# Shaping a minibinder for a putative bacterial antitoxin

A tryptophan sits amid the helices and loops of this site, with leucines and isoleucines nearby and charged side chains around them. The target is a putative toxin-antitoxin system antitoxin component (TIGR02293 family) from Chromobacteriaceae, possibly a single domain of it, and the binder is a 63-residue helical miniprotein. All structures and binding outcomes here are computer predictions, not measurements.

Target: MEASRFTPRSKTTPPPPRRKGGLQLDGLAKLLGQPLHSELELANSVADGLSTSLITNLGKAGLSRSELSFVIPERTLSHRIRKGEQLSRDESERGVRLANLLLLAEQVLGEQEIATAWLRQPLQRFAGASPLDTARTEQGARLVEALLLQIDEGYVA

Starting binder: SEARLLRRALAAIRESNGPAIAEFRRREGSDDIEELLEFLGRRFPSLARVFARVAELYRRVRR

Predicted starting complex, target first:
Amino acid sequence: MEASRFTPRSKTTPPPPRRKGGLQLDGLAKLLGQPLHSELELANSVADGLSTSLITNLGKAGLSRSELSFVIPERTLSHRIRKGEQLSRDESERGVRLANLLLLAEQVLGEQEIATAWLRQPLQRFAGASPLDTARTEQGARLVEALLLQIDEGYVA
Amino acid sequence: SEARLLRRALAAIRESNGPAIAEFRRREGSDDIEELLEFLGRRFPSLARVFARVAELYRRVRR
Repeated sequence: MEASRFTPRSKTTPPPPRRKGGLQLDGLAKLLGQPLHSELELANSVADGLSTSLITNLGKAGLSRSELSFVIPERTLSHRIRKGEQLSRDESERGVRLANLLLLAEQVLGEQEIATAWLRQPLQRFAGASPLDTARTEQGARLVEALLLQIDEGYVA
Repeated sequence: SEARLLRRALAAIRESNGPAIAEFRRREGSDDIEELLEFLGRRFPSLARVFARVAELYRRVRR
């Protein structure tokens, strides 16, 4: 099919099948509390600031208060809720980072409780840091994602 | 499939629990997956339910 001749991302062209380890827009949409139709739409929503409901939904998905405080301190969250404000761009980026890792870990390991347990356990490959601690930086999050994809594909010895 | 999920869960457990698995092998002289998961549940009580769920998956796949 030659759909790329006009607009590379035609809305009527079926998207390619998603790899299991790829970005999960449907899962993100549920955590964000808003529909998402593309990665570009996600990027724009993050740049504009996401709803504070992302924090509540991450908590329901199994993240602890300490882990949520990495995204946004509790006092700051309370202030934003009282004033009807959104998360900042940086808070939204950190929230989506954890949401992506949680969704990928759950997809790879099959259950939320197993996924969150793994994300909290120290790993020798991360110098004794847990995957969640390693993901406090974007570079670390990429390492965690790569490891989950390796587990998914069966390359981890 | 459940076999793939089991493989992934066991890989994640090995990645996270290398020293405890080595301890199990030294003390028990066993490679039994269910015995390992039971040992890990006693060693890390806060994760006992997680290891029990993996054991249930193992029994389903093994059958």

Mutations are always in the binder, and the residues they touch belong to the target. Each round builds on the best design so far and is compared with it.

## Round 1

Q: Binder P19 grazes target Q124, while F39 has no steady contact. Does P19G/F39Y send predicted binding up, down or flat?

A: Down. No reliable pose emerges. Neither residue contributes much to the interface, so the contacts leave the drop unexplained.

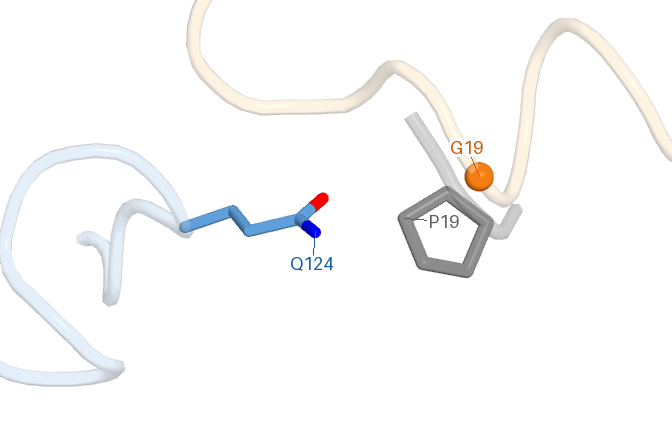
P19G beside target Q124, with the old side chain gray, the new one orange and target residues blue. Only one of the repeated predictions is pictured each time, with dashes for its possible hydrogen bonds; the text goes by what most predictions agree on, which may be fewer bonds.

## Round 2

Q: Binder V50 rests against target E113, I114 and A117, and E38 makes no lasting contact. Would one expect E38D/V50E to bind less well?

A: Yes, weaker binding is expected, and the pose is uncertain. A glutamate at 50 would bring negative charge to a partly nonpolar patch beside target E113, a plausible cause.

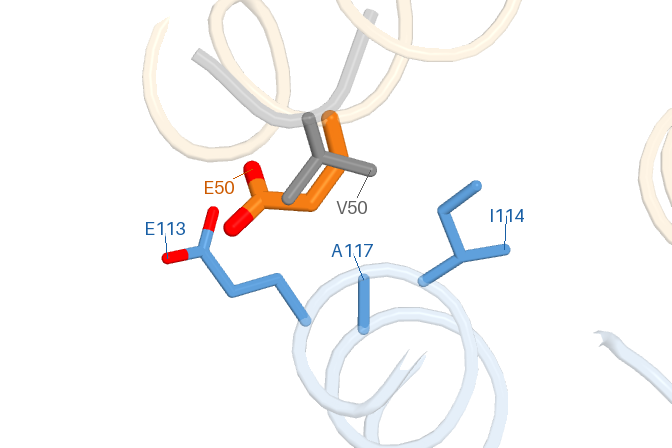
V50E with target E113, I114 and A117.

## Round 3

Q: Binder A12 lies against target L109 and W118, and V50 against E113, I114 and A117. Is A12N/V50L a predicted gain or loss?

A: A loss, with no dependable placement. Both side chains grow, and asparagine adds polarity against a hydrophobic surface. Either spot may be short of room.

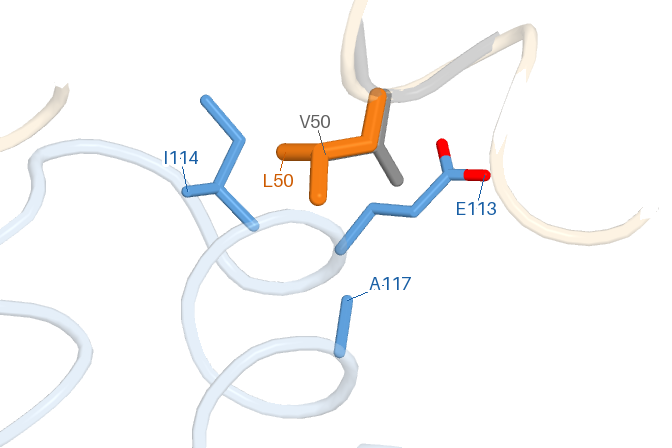
V50L overlaid on the earlier pose, with target E113, I114 and A117.

## Round 4

Q: Binder R8 pairs with target D152 and touches V108 and I151, though it lies near the like-charged K20. E15 pairs with target R125 and touches L123 and L147, while N17 hydrogen-bonds to Q121. Which way does R8Y/E15W/N17V move predicted binding?

A: Down, and the binder finds no convincing position. The new side chains cannot form either salt bridge or that hydrogen bond, which probably outweighs any relief from repulsion.

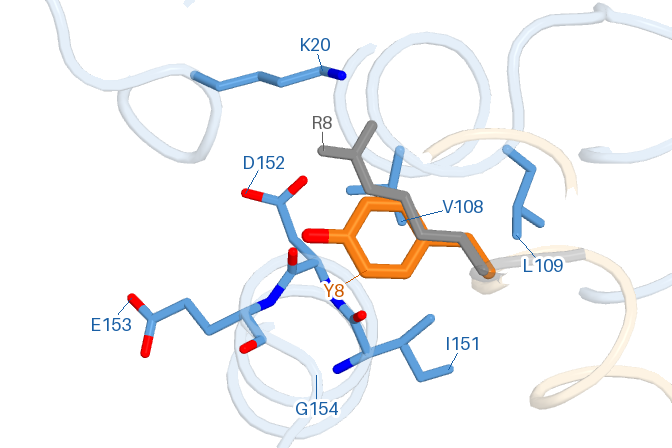
R8Y overlaid on the earlier pose, near target K20, V108, I151 and D152.

## Round 5

Q: Binder R53 forms salt bridges with target E111 and E113, P19 brushes Q124, and E34 has no steady partner. Should P19G/E34A/R53M be expected to bind more weakly?

A: Yes, the prediction is weaker, without a trustworthy pose. Methionine gives up the charge pairing, but with three mutations together the cause remains open.

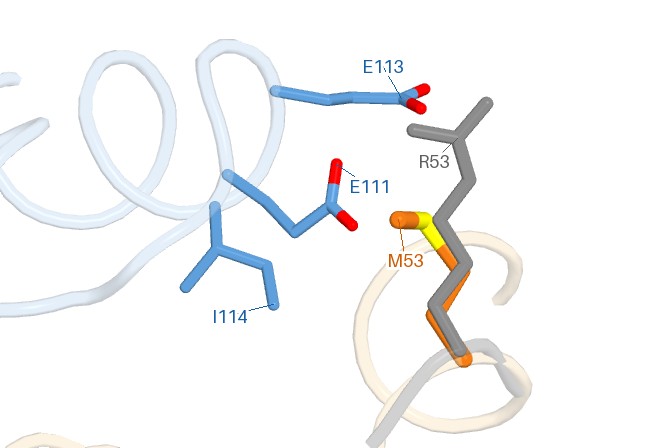
R53M with target E111, E113 and I114.

## Round 6

Q: Binder S16 hydrogen-bonds to target W118 and touches Q121, while R53 pairs with E111 and E113. Would S16T/R53S be a gain or a loss in modelled binding?

A: A loss, and the complex is poorly defined. Serine at 53 is probably too short to reach the target, and threonine's extra methyl may crowd position 16.

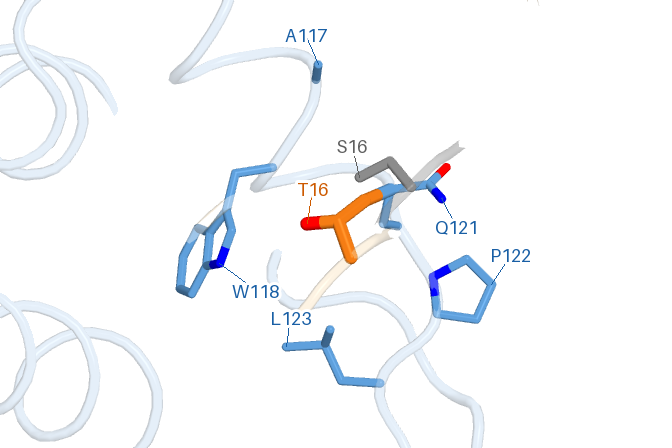
S16T near target A117, W118 and Q121.

## Round 7

Q: Binder A12 meets target L109 and W118, and the loop residue L47 meets A117 and Q121. Up, down or flat: what is predicted for A12P/L47F?

A: Down, with no settled pose. Proline lacks the backbone hydrogen that a helix needs, so it may distort the binder's first helix where it meets the target.

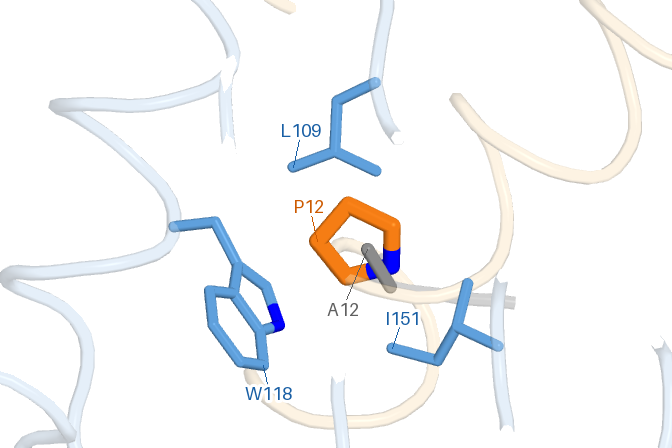
A12P overlaid on the earlier pose, with target L109, W118 and I151.

## Round 8

Q: Binder N17 hydrogen-bonds to target Q121, and R53 pairs with E111 and E113. Would one anticipate weaker binding from N17Q/R53M?

A: No, stronger binding is predicted, and this becomes the best design so far. M53 lies along target E111 and E113 and reaches I114, while Q17 only skims Q121. Binder S16 loses its bond to W118, and L47 loosens from A117 and Q121.

The new hydrophobic contact with I114 may repay the lost salt bridges. However, R53M also appears in the weaker variant of round 5, so it cannot take the credit alone.

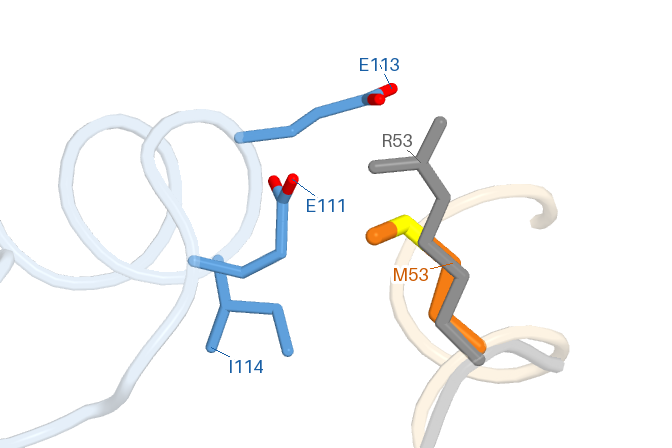
R53M alongside target E111, E113 and I114.

## Round 9

Q: Binder G18 and E28, both in the second helix, have no steady target contact. Is G18P/E28Y a computed gain or loss?

A: A large loss, leaving no credible pose. No direct contact is removed, so the interface offers no explanation.

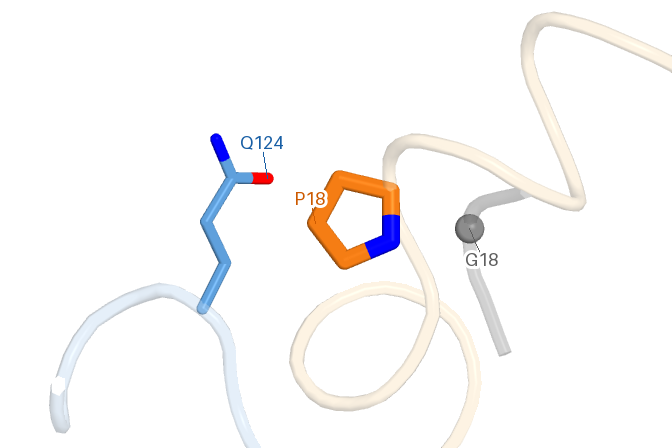
G18P near target Q124.

## Round 10

Q: Binder R8 pairs with target D152 and hydrogen-bonds to the backbone of V108. R49 pairs with target E113, and V50 touches E113, I114 and A117. Does R8Q/R49L/V50I move predicted binding up, down or neither?

A: Far down, and the placement is unreliable. Removing two salt bridges at once is a likely reason, though the larger residue at 50 could contribute.

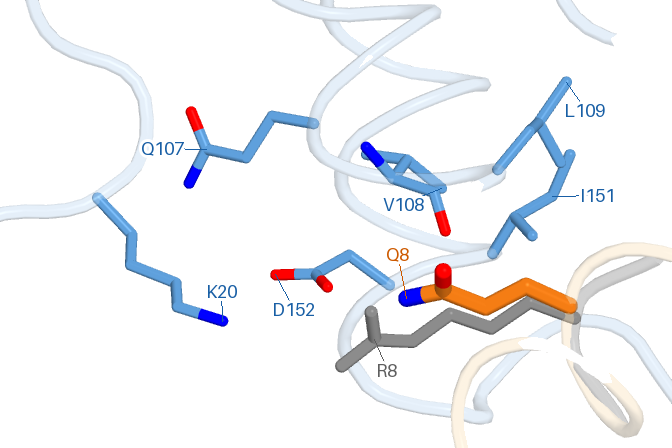
R8Q overlaid on the earlier pose, near target V108, I151 and D152.

## Round 11

Q: Binder A9 just brushes target L109, while G18 and E28 have no lasting contact. Is A9Q/G18P/E28Y expected to bind less well?

A: No, it is expected to bind far better, and all three mutations carry forward. Q9 hydrogen-bonds to the backbone of target L109, P18 grazes Q124, and Y28 has no steady partner. Binder L5 and A12 gain packing against L109, and the A12 backbone bonds to W118. Binder E15 loses contact with L123, and V50 with A117.

This variant differs from round 9 only by A9Q, so glutamine makes the difference in this background. Its amide reaches a backbone group that alanine cannot bond to, which probably helps seat the first helix.

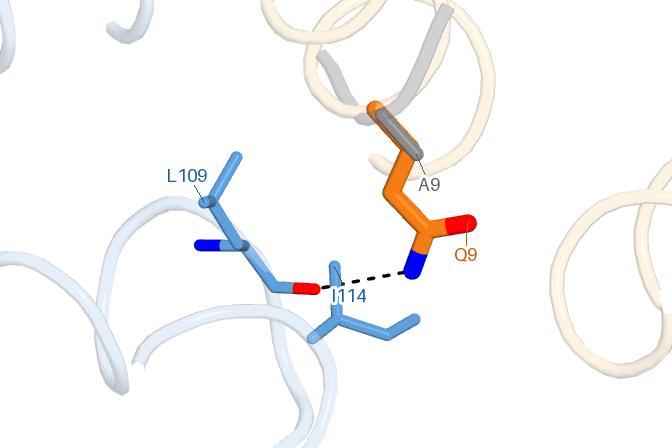
A9Q with target L109 and I114.

## Round 12

Q: Binder L5 touches target L109 and G110, and M53 touches E111 and I114. Gain or loss: what is predicted for L5I/M53F?

A: A large loss, with no well-defined pose. Both positions stay hydrophobic, so shape may be the issue: isoleucine branches close to the backbone, and phenylalanine is bulkier and stiffer than methionine.

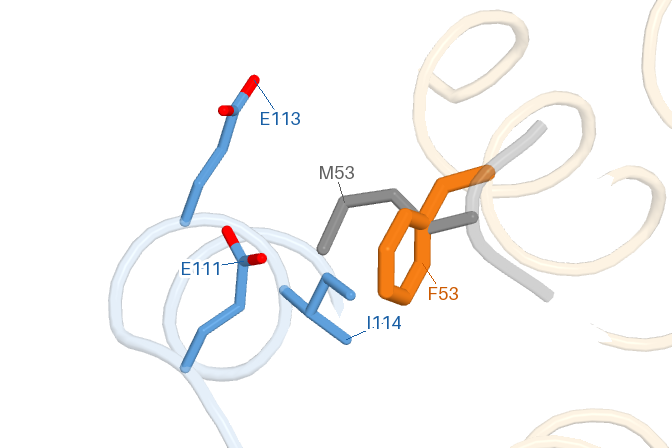
M53F with target E111, E113 and I114.

## Round 13

Q: Binder A12 nestles against target L109 and W118, S16 touches Q121, and R4 has no steady contact. Where does R4F/A12R/S16D take predicted binding?

A: Far down, and the binder cannot be placed with confidence. Arginine is long and charged, probably a poor fit for alanine's snug, nonpolar spot. All three replacements tried at 12 are larger and accompany losses, though none is tested alone.

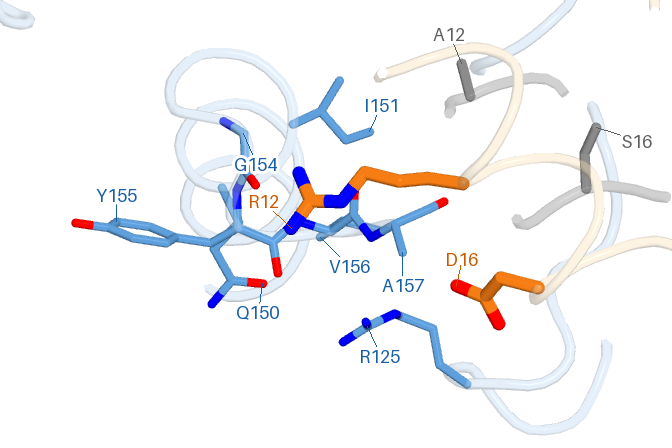
A12R and S16D overlaid on the earlier pose, near target R125, I151 and V156.

## Round 14

Q: Binder E15 pairs with target R125 and touches V156, S16 touches Q121, and R7 skims the stretch from I151 to G154. Would one expect R7I/E15K/S16G to bind more weakly?

A: Yes, much weaker binding is expected, with a doubtful pose. Lysine would turn attraction to target R125 into repulsion, and glycine may loosen the helix.

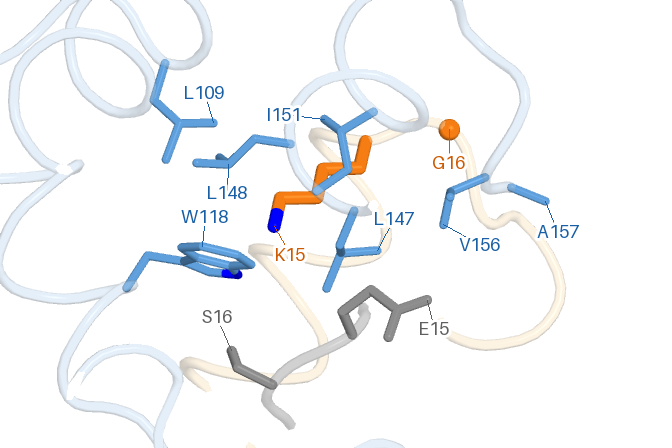
E15K and S16G overlaid on the earlier pose, near target W118, L147 and V156.

## Round 15

Q: Binder Q9 hydrogen-bonds to the backbone of target L109, and L47 lightly touches A117 and Q121. Would Q9N/L47F be a modelled gain or loss?

A: A loss. N9 keeps the bond and packs against target L109, and F47 settles onto A117 and Q121. Binder E15 gains contact with L147, and S16 a hydrogen bond to Q121. However, binder A12 loses both its packing against L109 and its backbone bond to W118.

The shorter asparagine or the larger phenylalanine may shift the first helix, suggesting that the seating of A12 matters more than the added contacts.

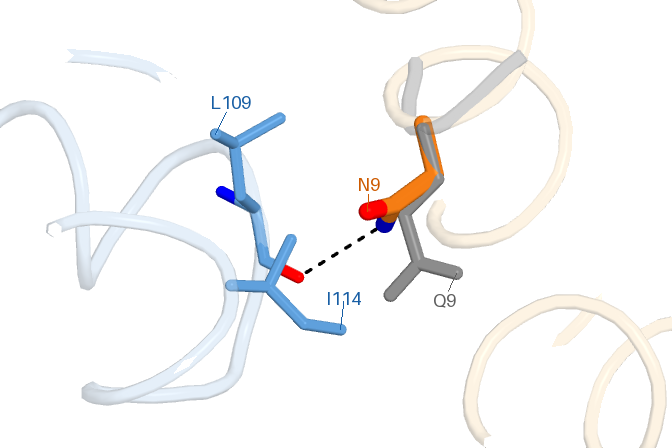
Q9N with target L109 and I114.

## Round 16

Q: Binder R14 touches target A157 and hydrogen-bonds to its backbone, while P19 and A52 have no steady contact. Does R14G/P19G/A52G send predicted binding up, down or flat?

A: Up, and these mutations are kept. None of the glycines steadily touches the target, though binder E15 gains contact with L147. The contacts do little to explain the improvement. P19G also appears in the weaker variants of rounds 1 and 5, so glycine is no general remedy.

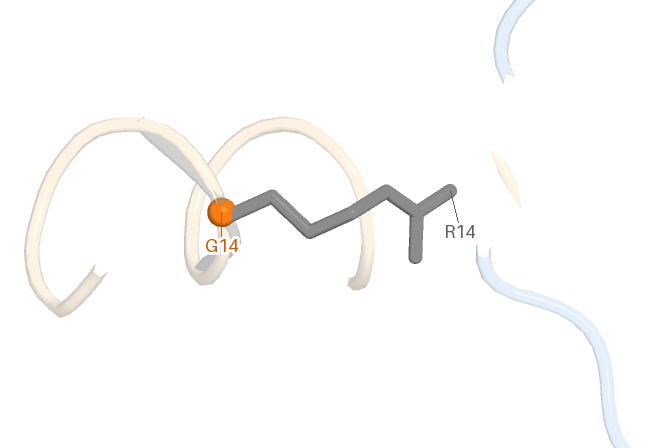
R14G with the old binder overlaid on the new pose, and no target residue close enough to be drawn.

## The resulting design

The best design overall is that of round 16, carrying A9Q/R14G/N17Q/G18P/P19G/E28Y/A52G/R53M. It is predicted to bind far better than the start, with a confidently modelled interface.

Final binder: SEARLLRRQLAAIGESQPGAIAEFRRRYGSDDIEELLEFLGRRFPSLARVFGMVAELYRRVRR

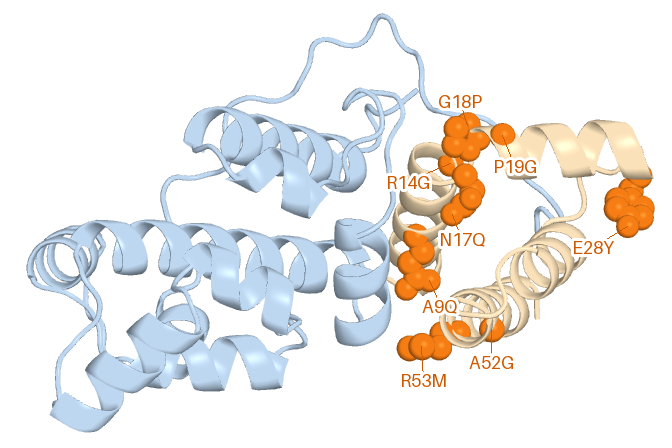
The final complex, with the target pale blue, the binder pale orange and side chains that differ from the start as orange spheres.

## What this target wants

The predictions favor a first helix seated against target L109 and W118. That means leucine at binder position 5, a small alanine at 12, serine at 16 beside Q121, and glutamine at 9 to reach the L109 backbone. Only Q9 has its contribution isolated by a direct comparison.

They also favor complementary charges: binder R8 with target D152, E15 with R125, and R49 with E113. Near target I114, compact V50 and flexible M53 suit the surface. Binder R25, I33, L36 and Y58 also meet the target's N-terminal stretch from A3 to F6, but these positions are untested.

The predictions argue against enlarging 12 or 50, putting an acid at 50 or phenylalanine at 53, and removing or reversing the charges at 8, 15 and 49. These cautions all come from variants with several mutations, so each remains an inference.